Client: My target is the bacterial HTH-type transcriptional regulator Xre: MENYRKNANIQIGKRLREARNNLGRTQAEIAASFGVSEEHYRKYESGATGLSADKILILYHEYGVDPTYLITGSCLKNDFDVDYYIANCSKEQKDAFVDRVLAFISRMVKK

The starting minibinder is: SPLNPAEEKVAAALVRRLAYLAGKMYAGLDADEELEDLFATVEEDGLERVFAHAVALFLKEQGSSISTVQDVLDEAARRHN

The two are predicted to dock like this:
């Protein structure tokens, strides 16, 4: 069954196109970095061809495109659940953070 | 003195930044440099008064008895004077 692979390639291709547009780059520029024709590159963005690991590394190294986001749609580095930890932290953790902030305010006022 | 609408938008952004950094530290992640960068930006941009309002709002949303700017200033003085 190829349906989940096709859907994954389509979603990765969409995120690749999004990333390229956000970077202000042309398809020709990234195709050149991949060492492929612009026509072949368009197959990556459409999802007709699956993006290989070496192309993902080129995107990361040369353009700063996050491989985890590209592959999964999730930003793992920034994808922790802030609300969970705020709701579930210890009193000691809360007090430590508050103390850091109030120390700054104290220094700020003394000036 | 109350915030004007532009200052309220800045305070709301600062509340979100405080919540993010708090959550990051509660998760055991390193946020020390980011927090010090925030403090430096507050000083450089002259946002001290707006920041005090943001801290009060952040703590109020956390259910703290510290919920006004005066409460924030009083507690800072009590802990660090």
């Amino acid at each position: 069954m190829e349906n989940y692979r096709k859907n994954a390639n389509i979603q990765i291709g969409k995120r690749l196109r999004e990333a390229r547009n956000n970077l202000g780059r042309t398809q020709a520029e990234i195709a050149a970095s991949f060492g492929v024709s612009e026509e072949h590159y368009r197959k990556y963005e459409s999802g007709a061809t699956g993006l290989s690991a070496d192309k993902i590394l080129i995107l990361y190294h040369e353009y700063g495109v996050d491989p985890t986001y590209l592959i999964t749609g999730s930003c793992l580095k920034n994808d922790f659940d802030v609300d969970y930890y705020i709701a579930n932290c210890s009193k000691e953790q809360k007090d430590a953070f508050v103390d850091r902030v109030l120390a700054f305010i104290s220094r700020m006022v003394k000036k | 003195s109350p915030l004007n609408p532009a200052e309220e938008k800045v305070a709301a952004a600062l509340v979100r930044r405080l919540a993010y950094l708090a959550g990051k530290m509660y998760a055991g992640l390193d946020a020390d440099e980011e927090l010090e960068d925030l403090f430096a930006t507050v000083e450089e941009d002259g946002l001290e008064r707006v920041f005090a309002h943001a801290v009060a709002l952040f703590l109020k949303e956390q259910g703290s008895s510290i919920s006004t700017v005066q409460d924030v200033l009083d507690e800072a003085a009590r802990r660090h004077n």

What is the site like?

Consultant: It is largely a hydrophobic helix face, including target F97, V101, L102, F104 and I105, bordered by charged D99 and R100. Target F80, Y85 and I86 form an adjoining patch. All structures and binding effects here are computed, not measured.

Client: The first candidate changes M to Q at position 25. What happens?

Consultant: Predicted affinity is about the same. In binder helix 1, M25 rests against target F97, whereas glutamine only grazes it. Binder L21 now meets F97, perhaps compensating. The starting sequence remains the working design, on which candidates are built.

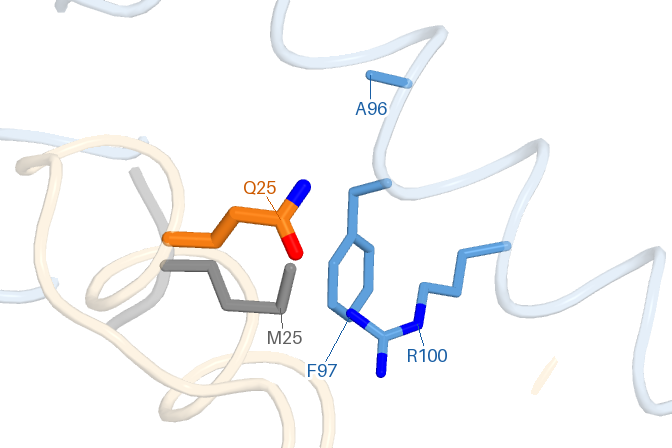
M to Q at position 25, with the old side chain gray, the new one orange, and target A96, F97 and R100 blue. In every panel, a dashed line is a polar contact in that particular model; the description keeps to bonds found in a majority of the models.

Client: What about L to M at position 21, L to D at 35, L to T at 59 and V to Y at 72?

Consultant: The calculation strongly disfavors them and finds no reliable complex. Binder L35 normally lies against target F97 and R100, and binder V72 against target I105. Burying a charge or adding bulk could hurt, but neither is isolated.

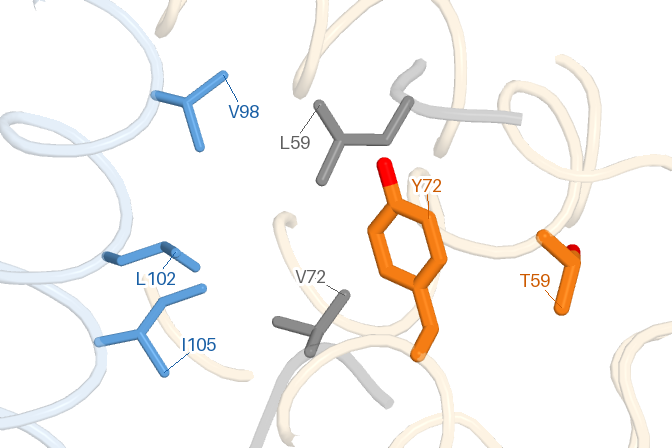
V to Y at position 72 and L to T at 59, overlaid on the earlier pose beside target V98, L102 and I105.

Client: And Y to F at position 20, M to R at 25, F to Y at 39 and V to F at 72?

Consultant: This candidate is much less likely to bind, by the model. The original residues touch target F80, F97, F104 and I105, respectively. With no trustworthy new pose, the contacts cannot identify the cause.

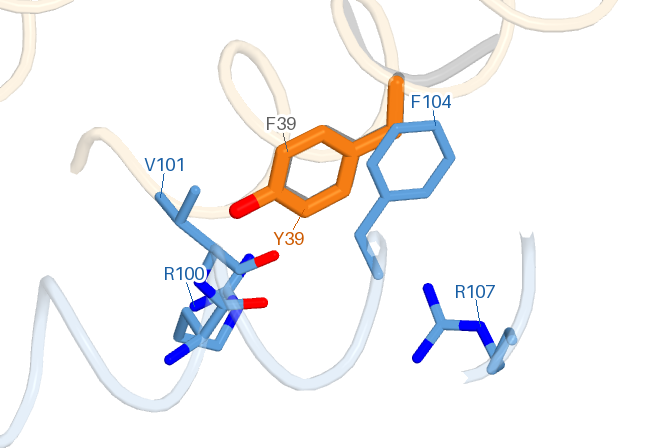
F to Y at position 39, overlaid on the earlier pose beside target R100, V101, F104 and R107.

Client: What does L to K at position 18 do alone?

Consultant: It is expected to reduce affinity sharply, and no convincing pose emerges. L18, in binder helix 1, sits against target F97. Lysine probably brings a charge where it would lose water without finding a partner.

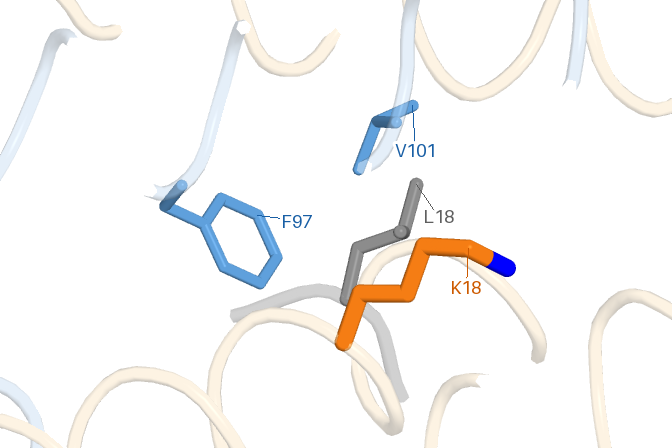
L to K at position 18, overlaid on the earlier pose beside target F97 and V101.

Client: How about M to T at position 25 with N to Q at 81?

Consultant: Expected affinity hardly moves. Threonine keeps the contact with target F97, while the binder's terminal residue loses its hydrogen bond to target K110, suggesting that bond is dispensable. Neither mutation is kept.

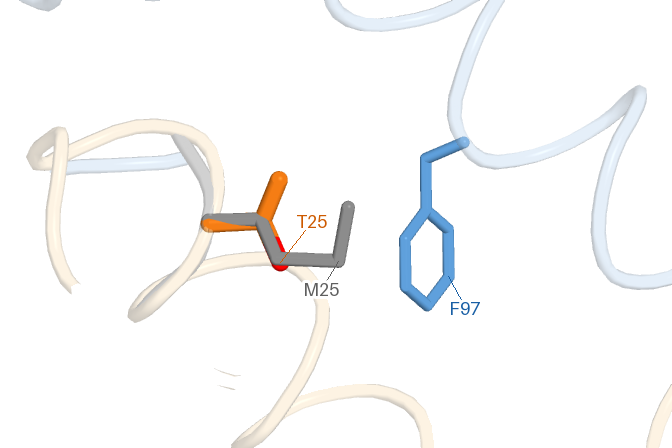
M to T at position 25, beside target F97.

Client: Next is L to M at position 18, G to S at 23, L to I at 59 and A to L at 76.

Consultant: That is predicted to bind more weakly. The first three gain packing, but the pose shifts. In binder helix 4, A76 fits against target L102, I105 and S106; leucine meets target V109 instead, and binder H80 loses its hydrogen bonds to target D99. Leucine may be too large there.

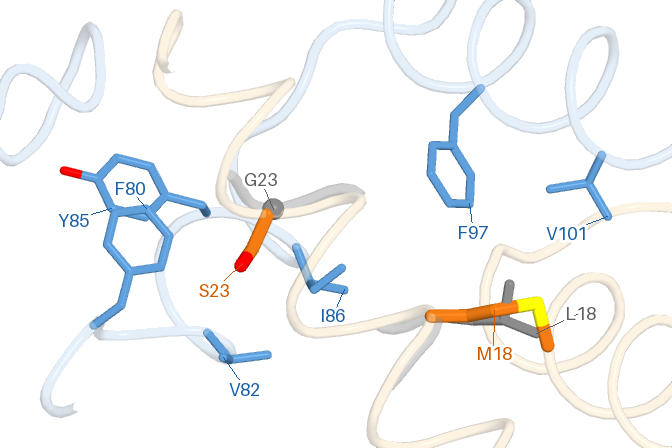
G to S at position 23 and L to M at 18, near target F80, V82, I86, F97 and V101.

Client: And L to M at position 18 by itself?

Consultant: The calculation has no real preference, so leucine stays. Methionine only brushes target F97 and V101 but, unlike lysine, remains nonpolar. The previous loss therefore probably involves the accompanying mutations.

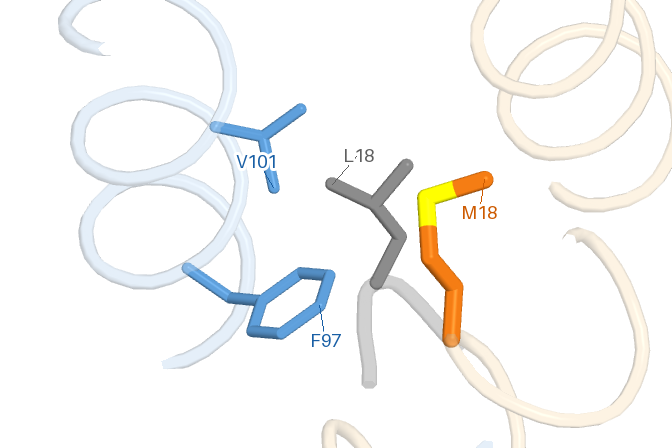
L to M at position 18, beside target F97 and V101.

Client: What about A to R at position 19?

Consultant: It is expected to enhance affinity, and joins the working design. From binder helix 1, alanine scarcely reaches target V82 and I86. Arginine lies along I86 and forms a salt bridge with target D83. Its long stem and positive tip seem to suit a hydrophobic patch with an acidic edge.

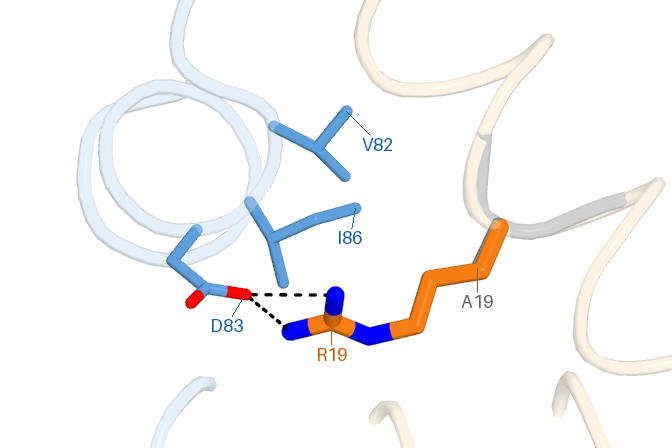
A to R at position 19, beside target V82, D83 and I86.

Client: Then M to I at position 25, D to W at 32, R to Y at 79 and H to N at 80?

Consultant: Predicted binding is essentially unchanged, so none is adopted. Binder W32 trades a salt bridge with target R100 for packing against A96, F97 and R100. Binder Y79 gives up salt bridges to target D95 and D99 but takes over several contacts of binder H80. Gains and losses may cancel.

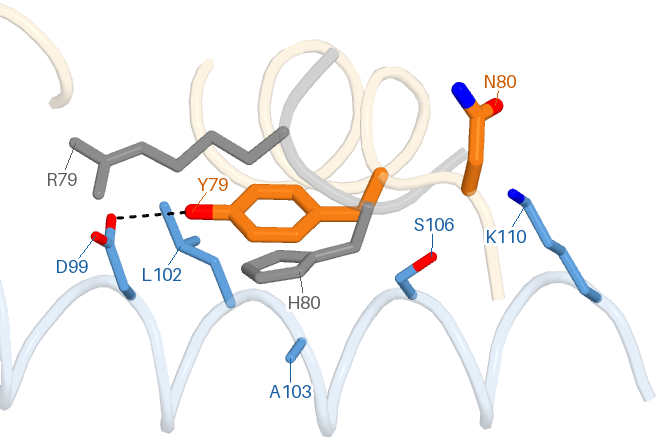
R to Y at position 79 and H to N at 80, near target D99, L102, A103, S106 and K110.

Client: What of R to V at position 19, Y to F at 26, A to T at 27 and D to G at 32?

Consultant: The set is disfavored by the calculation. Salt bridges to target D83 and R100 disappear, and the pose moves. Binder F26 lacks the tyrosine's contacts with target Y85, I86, K94 and F97, while position 27 leaves target F80 and Y85 for D66. Any of these could contribute.

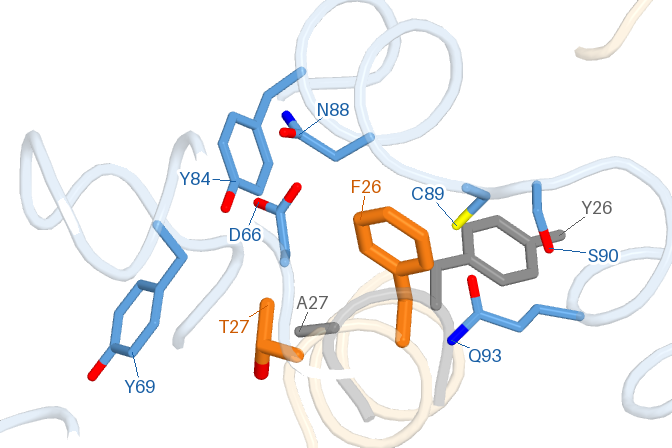
Y to F at position 26 and A to T at 27, near target D66, N88, C89 and Q93.

Client: How does M to Q at position 25 fare with binder R19 present?

Consultant: Modelled affinity again stays level, and methionine remains. Glutamine loosens the contact with target F97 while binder L21 closes in on that ring, as before.

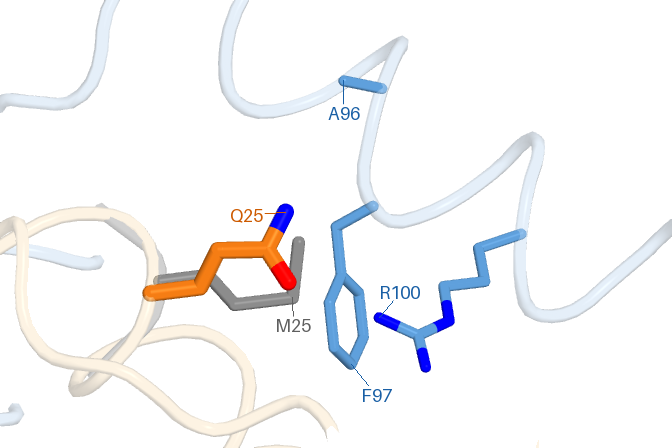
M to Q at position 25, beside target A96, F97 and R100.

Client: And F to Y at position 51 with V to W at 55?

Consultant: The pair is predicted to bind far more weakly, with no dependable pose. Both originals, in binder helix 3, press against target V101 and I105. This nonpolar core may have no room for tryptophan, or no partner for a hydroxyl.

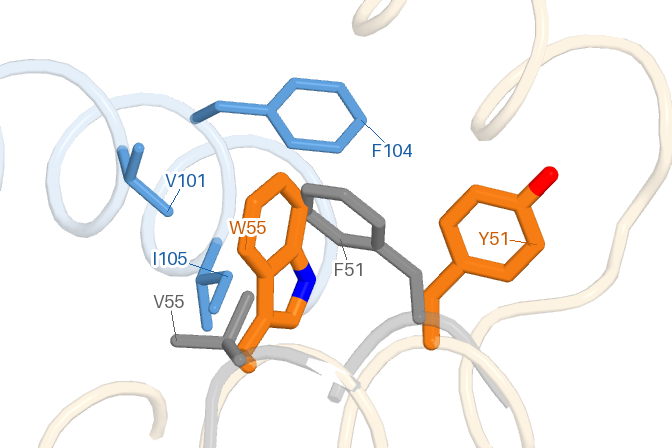
V to W at position 55 and F to Y at 51, overlaid on the earlier pose beside target V101, F104 and I105.

Client: What about R to E at position 19 and N to Q at 81?

Consultant: They are expected to reduce affinity. Glutamate loses the salt bridge to target D83, may repel it, and hardly touches target I86. Binder position 81 makes only glancing contact either way, so the charge reversal is the likelier cause.

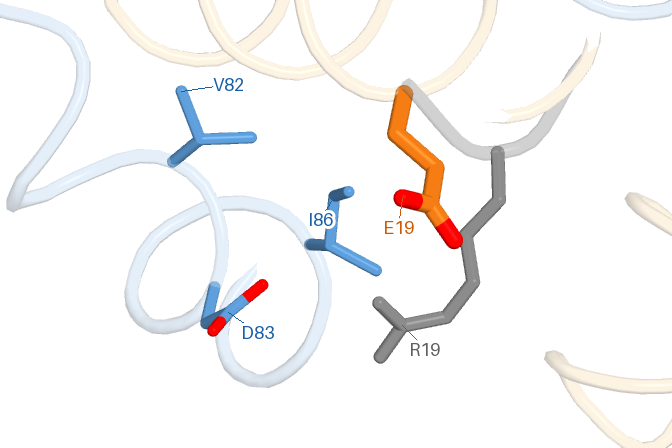
R to E at position 19, beside target V82, D83 and I86.

Client: Consider Y to I at position 26, V to E at 55, F to W at 58 and E to Y at 61.

Consultant: By the model, binding becomes much less likely, and the pose is uncertain. Binder Y26 normally nestles among target Y85, I86, C89, Q93, K94 and F97. Removing that ring could be costly, as could placing glutamate against target V101 and I105.

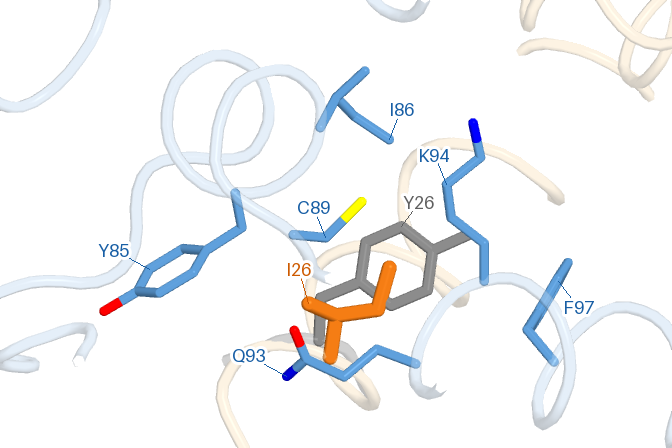
Y to I at position 26, overlaid on the earlier pose beside target Y85, I86, C89, Q93, K94 and F97.

Client: And G to E at position 28, E to Q at 36, A to N at 76 and R to N at 79?

Consultant: These are heavily disfavored by the calculation, leaving no credible complex. They remove charges that pair with target R100, D95 and D99, and put a polar group where binder A76 meets target L102 and I105. Their effects cannot be separated.

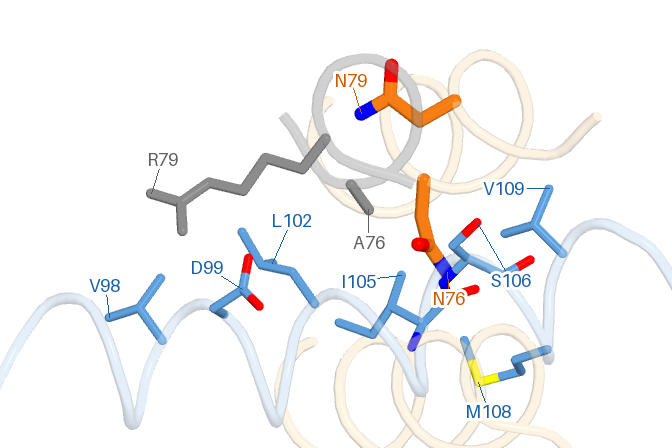
A to N at position 76 and R to N at 79, overlaid on the earlier pose near target D99, L102, I105 and S106.

Client: How about A to F at position 22, F to L at 51, E to Q at 61 and R to K at 79?

Consultant: Much weaker binding is predicted, without a reliable pose. Binder A22 already touches target F97, so phenylalanine may crowd it, while leucine may cover target V101, F104 and I105 less well than binder F51. Both reasons are tentative.

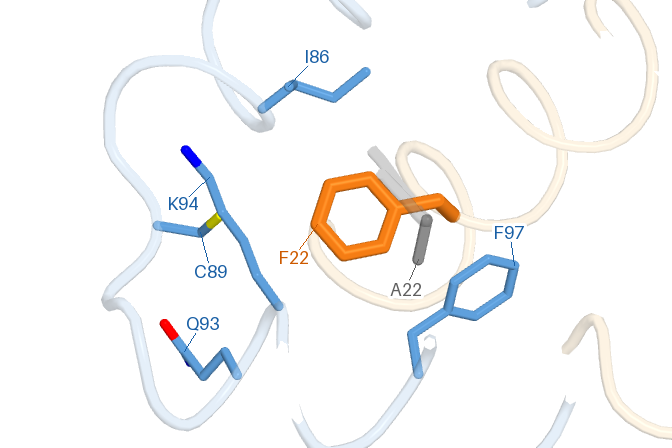
A to F at position 22, near target I86, C89, Q93, K94 and F97.

Client: What about G to A at position 23 with D to N at 30?

Consultant: This candidate is predicted to bind more tightly and becomes the working design. In binder helix 1, glycine barely reaches the target, whereas alanine settles against target F80, V82 and I86. Binder loop position 30 has no lasting contact before or after. The added methyl is a plausible explanation, though it is not isolated.

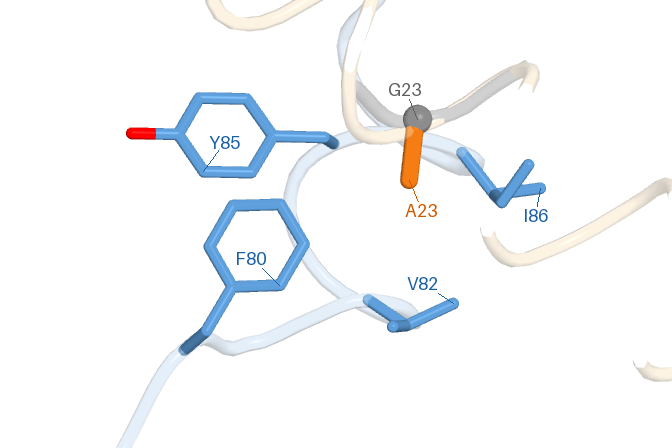
G to A at position 23, beside target F80, V82, Y85 and I86.

Client: And R to A at position 16, M to Q at 25, A to I at 31 and A to L at 52?

Consultant: Together they are expected to enhance affinity, and all are kept. I31, in a binder loop, newly reaches target F97. L52, in binder helix 3, covers target I105 and M108, where alanine only skimmed I105. Binder Q25 still meets F97 and adds a hydrogen bond to target R100, though this mutation is neutral alone. Position 16 stays off the interface. The gains apparently outweigh binder L35 leaving target F97 and binder E36 losing its salt bridge to target R100.

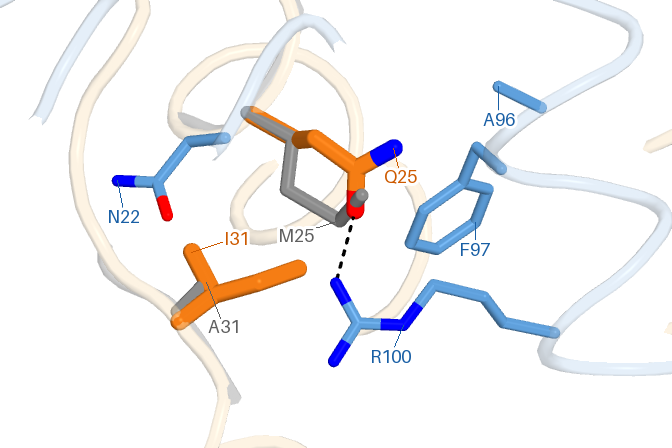
M to Q at position 25 and A to I at 31, near target N22, A96, F97 and R100.

Client: Which design is best overall?

Consultant: This one, predicted to bind far more tightly than the start: SPLNPAEEKVAAALVARLRYLAAKQYAGLNIDEELEDLFATVEEDGLERVFLHAVALFLKEQGSSISTVQDVLDEAARRHN

It carries A16, R19, A23, Q25, N30, I31 and L52.

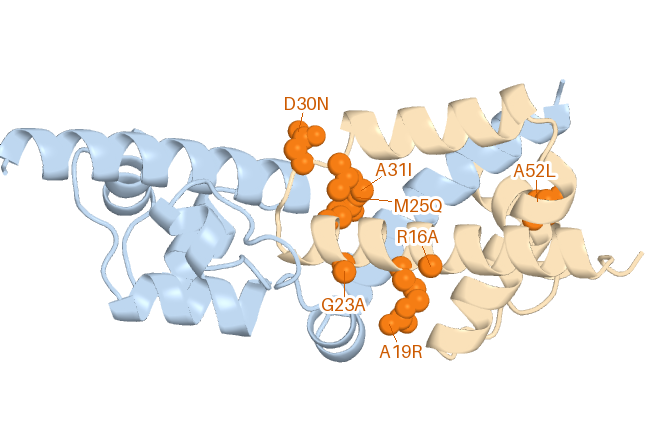
The final complex, with the target pale blue, the binder pale orange and side chains that differ from the start as orange spheres.

Client: So what does this target want from a binder?

Consultant: The predictions favor closely fitted nonpolar side chains: binder L18, A22, I31 and F58 around target F97; binder F39, F51, L52 and V55 along target V101 to M108; and small alanines at binder positions 23 and 76. They also favor keeping binder Y26 against target Y85 and I86. At the rim they favor complementary charges, most clearly binder R19 opposite target D83, with binder D32 facing target R100 and binder R79 facing target D95 and D99.

They disfavor lysine at binder position 18 and, probably, glutamate at 19. Combinations adding charge at 35 or 55, or bulk at 22, 55, 72 or 76, are also disfavored, although individual blame is uncertain. Extra hydrophobic bulk looks most promising where a small residue falls short of the target, and risky where it already fits.